A proline in a loop between a helix and a strand marks this site on a nucleotidyltransferase-like protein from Gammaproteobacteria. The neighbouring helix mixes acidic and hydrophobic side chains, and an 85-residue minibinder faces the site with its first two helices.

Target sequence: MGHKHTKDLQMRQRLAQAAAQILAESGSRDFYAAKRKAALHLGAVDTRNMPSNAEIDQALREYQRLFRADAQPAALQNLRARALQAMEFFAPFRPKLVGSVLDGSADIHSPVVLHLFVPRLEDLDIFLMEHQIPYEQGERKVRFSAEQTLTLPVLRFYAEDTRIELVVFVQDGPLQPPLSPVDGRPMQRASLNRVRELVGPAA

Starting binder: SFTDEEYRRRFLELGKKINKKLFEMQKNGEGTPEEIKEYIKVLKEINDVLKSPDRSDYRKLFKKLKATVSGELRELFVKVFGEEL

Every structure and outcome here is a computed prediction, untested by experiment. Each trial alters the current lead, initially the starting binder. Residues cited from 120 upward are the target's, and all others are the binder's.

How does the variant with R8Y and L22S compare with the starting binder in predicted affinity? It far outperforms it and becomes the current lead. On the binder's first helix, Tyr8 packs against target Glu122, replacing an arginine salt bridge, while Ser22 gives up leucine's contact with Pro134. Elsewhere, Lys20 pairs with Glu136, Leu50 meets Ile126, and Asn19 shifts from Pro134 and Tyr135 toward Gln132. These wider changes may explain the gain, but neither substitution can be credited alone.

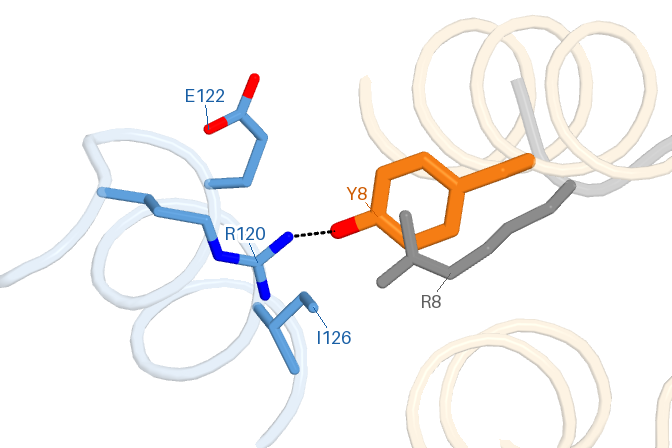
R8Y beside target Arg120, Glu122 and Ile126, with the old side chain gray, the new one orange and target residues blue. Only one of the repeated predictions is pictured each time, with dashes for its possible hydrogen bonds; some don't hold up in repeat predictions, and the text doesn't count them.

Would K16M with N19A tighten or loosen the modelled grip? Loosen it greatly. In the current lead's first helix, Lys16 forms a salt bridge with target Asp125, while Asn19 touches Met129 and Gln132 and hydrogen-bonds to the Ile133 backbone. Methionine and alanine cannot supply those polar links, which may be why the variant has no reliable placement on the target.

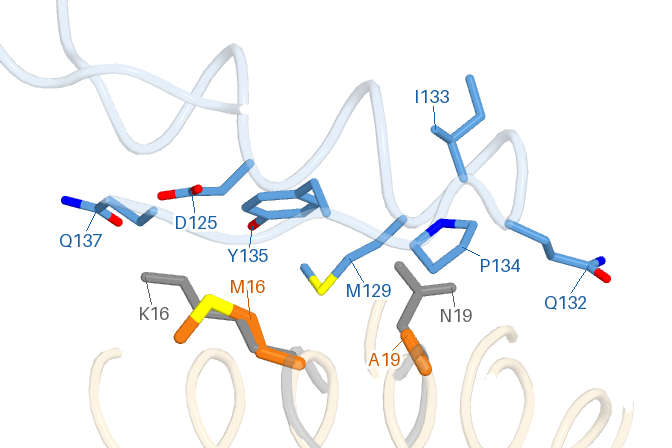
K16M and N19A laid onto the earlier pose, near target Asp125, Met129, Gln132 and Ile133.

Does I40V with L43I weaken or strengthen the predicted association? It weakens it. These second-helix positions still touch target Gln132 and Met129, respectively, but Asn19 changes partners and the Lys20 salt bridge to Glu136 disappears. Both replacements branch near the backbone, and the altered shapes may seat the helix differently.

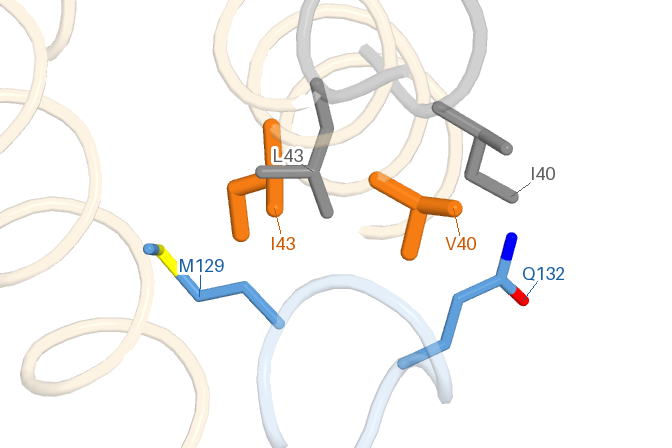
I40V and L43I beside target Gln132 and Met129.

How does I40L compare with the current lead in expected affinity? It falls far short. Ile40 rests against target Gln132, whereas leucine only grazes it, and the binder loses its Lys20–Glu136 and Leu50–Ile126 contacts. The side chains are equal in size, so shape probably matters among these particular neighbours.

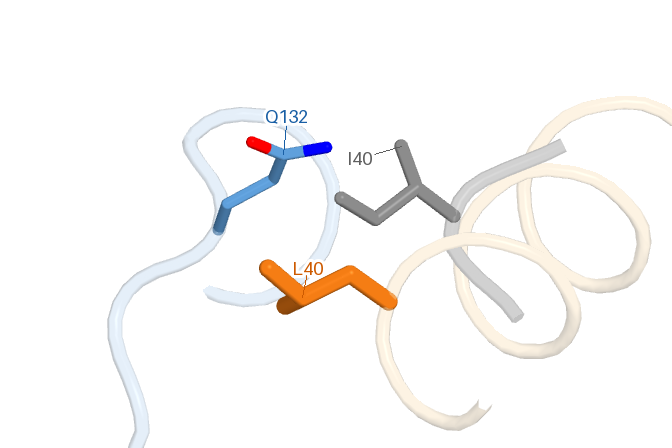
I40L beside target Gln132.

Would F23Y tighten or loosen the computed grip? Loosen it. Either ring on the first helix lies against target Pro134, so the contacts do not explain the loss. Possibly the added hydroxyl is awkward to bury there.

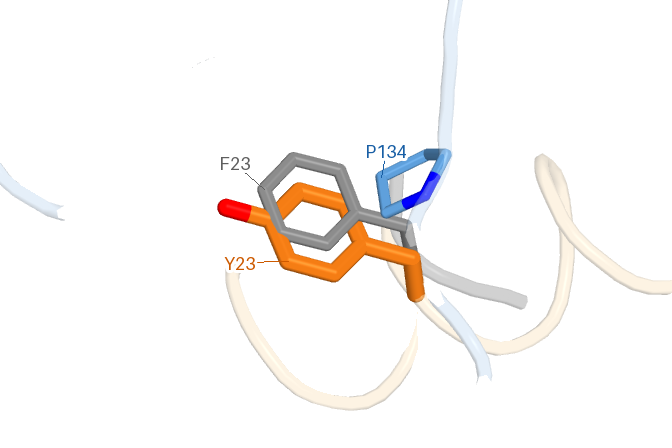
F23Y beside target Pro134.

Does N47A weaken or strengthen the modelled association? It strengthens it, and the substitution is kept. Asn47 on the second helix touches target Glu130, while alanine meets both Glu130 and Met129. A small, helix-favoring side chain plausibly lets the helices fit more snugly. Binder Asn19 also trades Met129 and Gln132 for packing and a hydrogen bond with Tyr135, and Ser22 reaches Pro134.

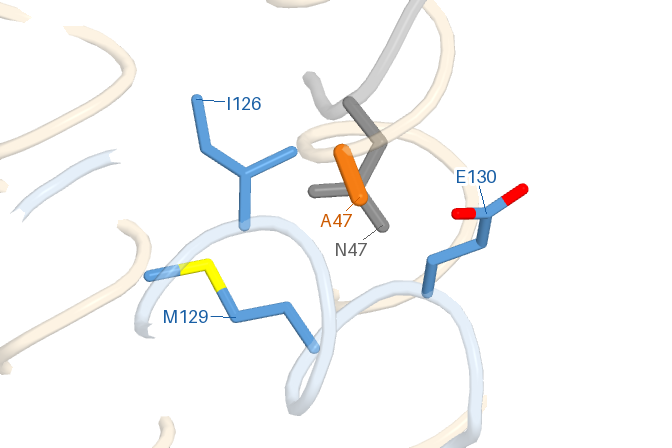
N47A beside target Ile126, Met129 and Glu130.

How does the variant with Y8R, R55K and V69L compare in predicted affinity? It closely matches the current lead, which stays. Tyr8 only brushes target Arg120, Glu122 and Ile126, so there seems little to lose, although Arg8 brings a like charge near Arg120. Positions 55 and 69 make no lasting target contact before or after.

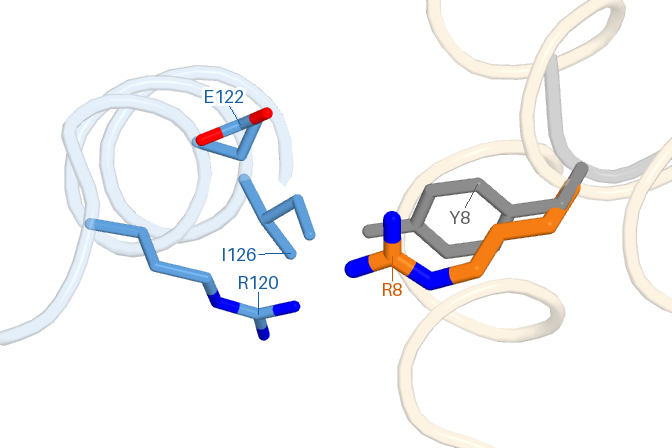
Y8R beside target Arg120, Glu122 and Ile126.

Would S22L, I40L and L43S together tighten or loosen the expected grip? Tighten it, and all three carry forward. Leu22 keeps serine's contact with target Pro134. Leu40, like the isoleucine it replaces, touches Gln132 and Pro134 and makes a backbone hydrogen bond to Gln132. Ser43 largely lets go of Met129, while Leu12 and Lys16 gain packing against Asp125, and Lys16 hydrogen-bonds to Gln137. Since I40L alone does badly in an earlier lead, its effect seems to depend on its surroundings, perhaps including the smaller residues at 43 and 47.

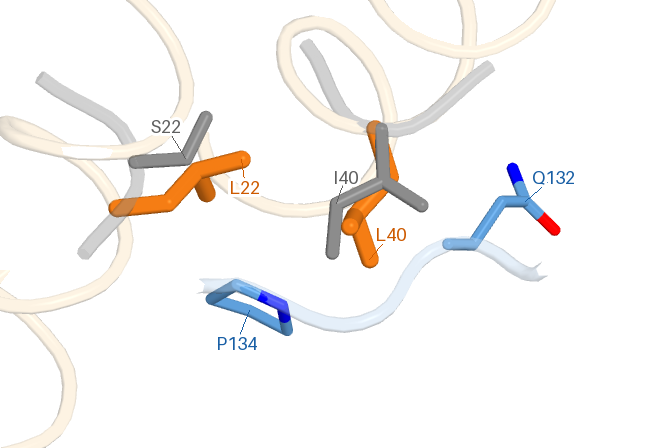
I40L and S22L beside target Gln132 and Pro134.

Do T3S, D4E and Y8R weaken or strengthen the computed association? They do neither. Positions 3 and 4 remain without steady target contacts. Arg8 replaces tyrosine's glancing touch with a salt bridge to target Glu122, possibly offset by repulsion from Arg120.

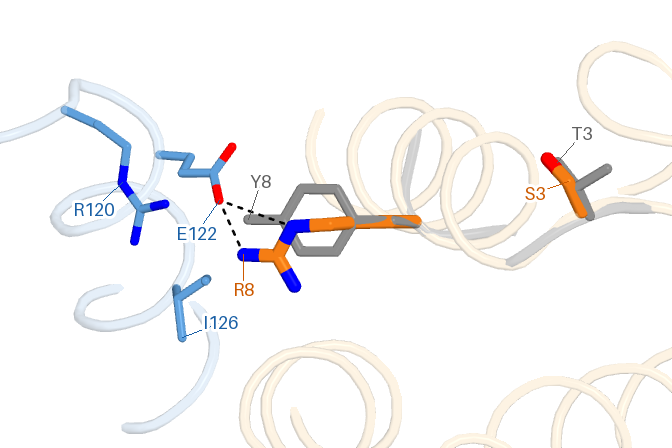
Y8R and T3S, shown with target Arg120, Glu122 and Ile126.

How does L50Y compare with the current lead in modelled affinity? The two are about level. Leucine and tyrosine both reach from the second helix to target Ile126, and the larger ring apparently adds nothing useful.

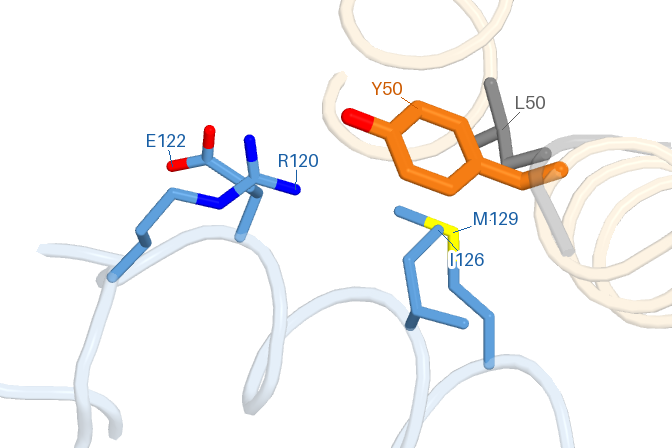
L50Y with target Arg120, Glu122, Ile126 and Met129.

Would I46L tighten or loosen the predicted grip? Neither, likely. Both side chains merely skim target Met129. The Lys16 hydrogen bond to Gln137 and the Phe23 contact with Arg156 drop away, suggesting that neither is essential.

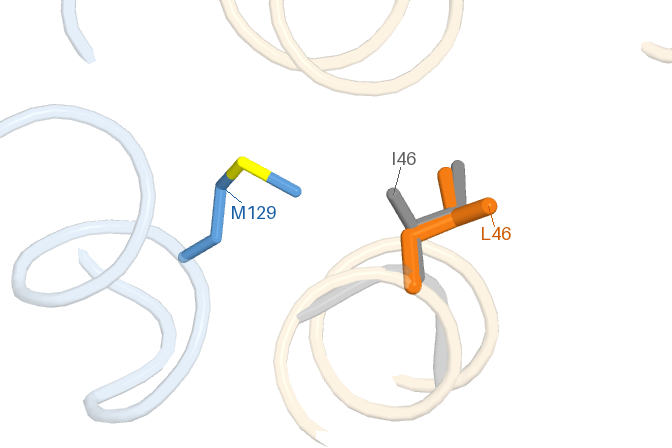
I46L beside target Met129.

Do K16I, F23V and S43I weaken or strengthen the expected association? On balance, they do neither. Ile16 exchanges lysine's contacts with target Asp125 and Gln137 for Met129, which Ile43 also engages more fully than serine. Val23 retains Pro134, Tyr135 and Glu136 but lacks the ring's reach to Arg156, Phe157 and Tyr158. The added hydrophobic packing and a new salt bridge from binder Lys27 to Glu136 may compensate.

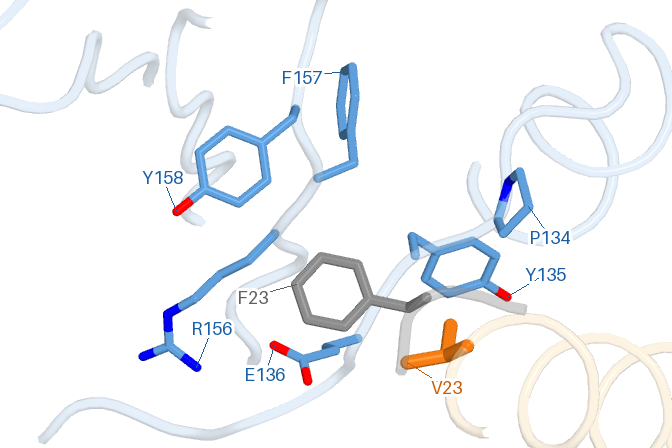
F23V with target Pro134, Tyr135, Glu136, Arg156, Phe157 and Tyr158.

How does Y8I with I46L compare in computed affinity? It matches the current lead closely. Ile8 loses tyrosine's faint contacts, Leu46 settles more firmly against target Met129, and Lys16 swaps its Gln137 hydrogen bond for a salt bridge with Asp125. These changes appear either minor or mutually offsetting.

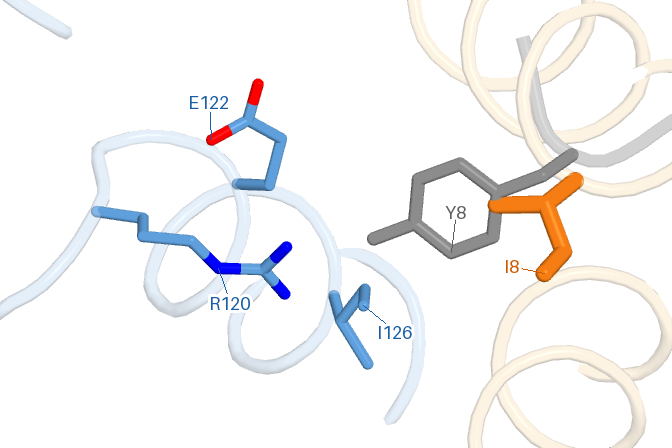
Y8I with target Arg120, Glu122 and Ile126.

Would K41T tighten or loosen the modelled grip? Probably neither. Lysine and threonine alike scarcely reach target Gln132 from the second helix, so the positive charge seems dispensable.

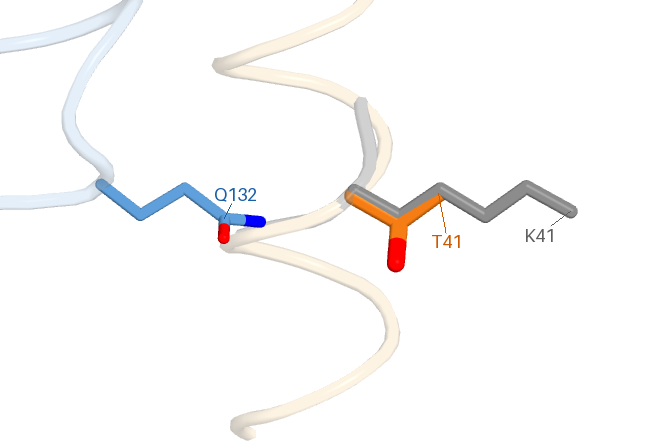
K41T beside target Gln132.

Does K51R weaken or strengthen the predicted association? It does neither. Arginine preserves lysine's packing against target Ile126 and Glu130 and its salt bridge with Glu130. Either long, positive side chain appears to suit this second-helix position.

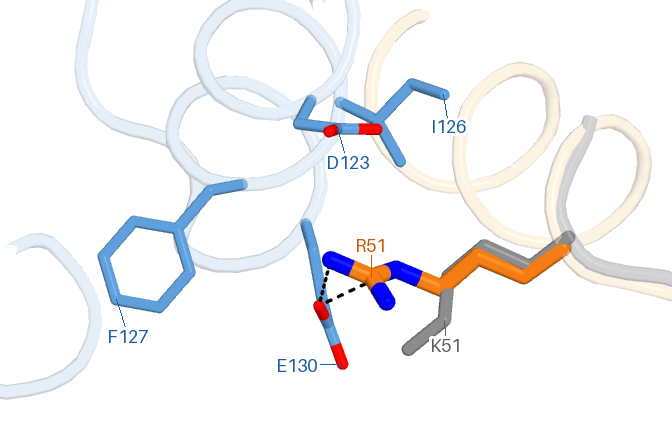
K51R with target Asp123, Ile126, Phe127 and Glu130.

How does Y8R with A67G compare in expected affinity? It stays level with the current lead. Where tyrosine makes light contact, Arg8 again meets both attraction from target Glu122 and likely repulsion from Arg120. Position 67, on the third helix, has no stable target contact as either residue.

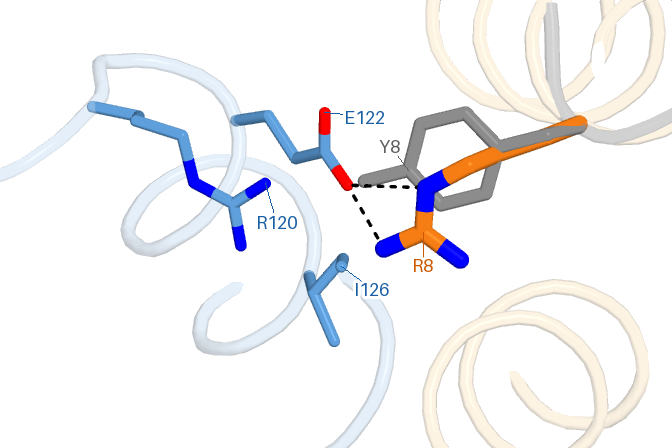
Y8R near target Arg120, Glu122 and Ile126.

Would Q26L tighten or loosen the computed grip? Neither, it seems. Gln26 on the first helix leans on target Tyr158, whereas leucine leans on Pro134, apparently an even exchange.

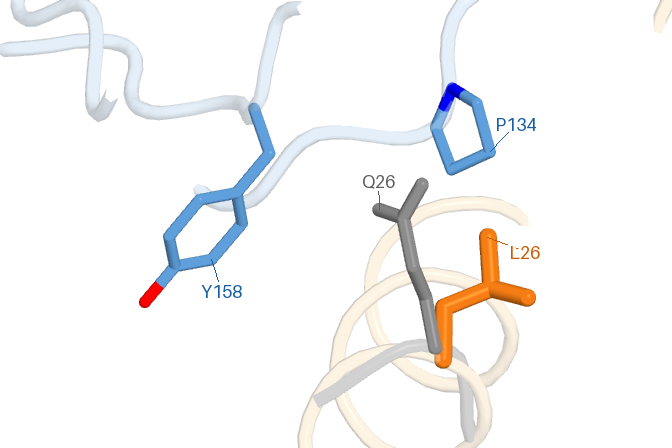
Q26L with target Pro134 and Tyr158.

Does Y8R with K41S weaken or strengthen the modelled association? It does neither. Arg8 once more exchanges tyrosine's slight contacts for a Glu122 salt bridge close to the positive Arg120, and Ser41, like lysine, hardly meets Gln132.

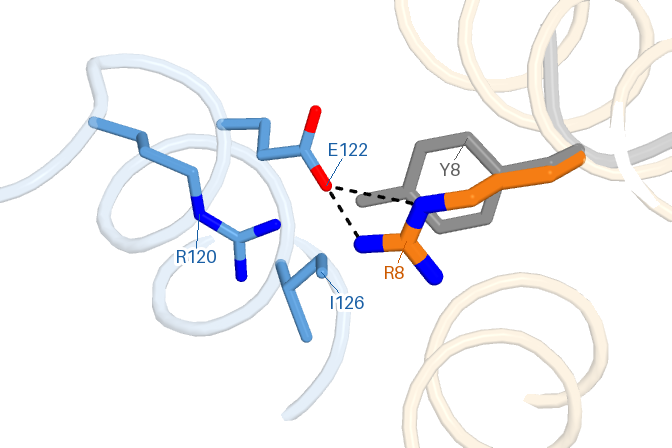
Y8R alongside target Arg120, Glu122 and Ile126.

The best design overall comes from the eighth trial. It differs from the start by R8Y, I40L, L43S and N47A, and its confidently predicted interface ranks far better.

Final binder: SFTDEEYYRRFLELGKKINKKLFEMQKNGEGTPEEIKEYLKVSKEIADVLKSPDRSDYRKLFKKLKATVSGELRELFVKVFGEEL

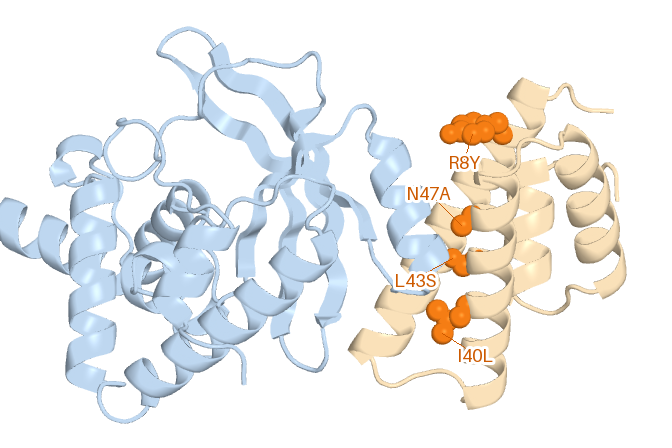
The final complex, with the target pale blue, the binder pale orange and side chains that differ from the start as orange spheres.

The predictions favor a binder that surrounds target Pro134 with hydrophobic side chains, here Leu22, Phe23 and Leu40. Phe23 also reaches the strand from Arg156 to Tyr158, and valine holds level there in a variant with other substitutions. Along the first helix, Leu12 and Lys16 meet Asp125, while Asn19 and the Lys20 backbone engage Tyr135. Against the target's helix, the predictions favor a small alanine at 47, leucine or tyrosine at 50 on Ile126, and lysine or arginine at 51 opposite Glu130. Positions 8, 26, 41 and 46 tolerate the replacements tried in the later leads.

The changes to avoid, as modelled, are tyrosine at 23, removing the polar groups at 16 and 19 together, and pairing Val40 with Ile43. Position 40 is best chosen with its neighbours, since leucine there is strongly disfavored in one setting yet belongs to the best design alongside Leu22, Ser43 and Ala47.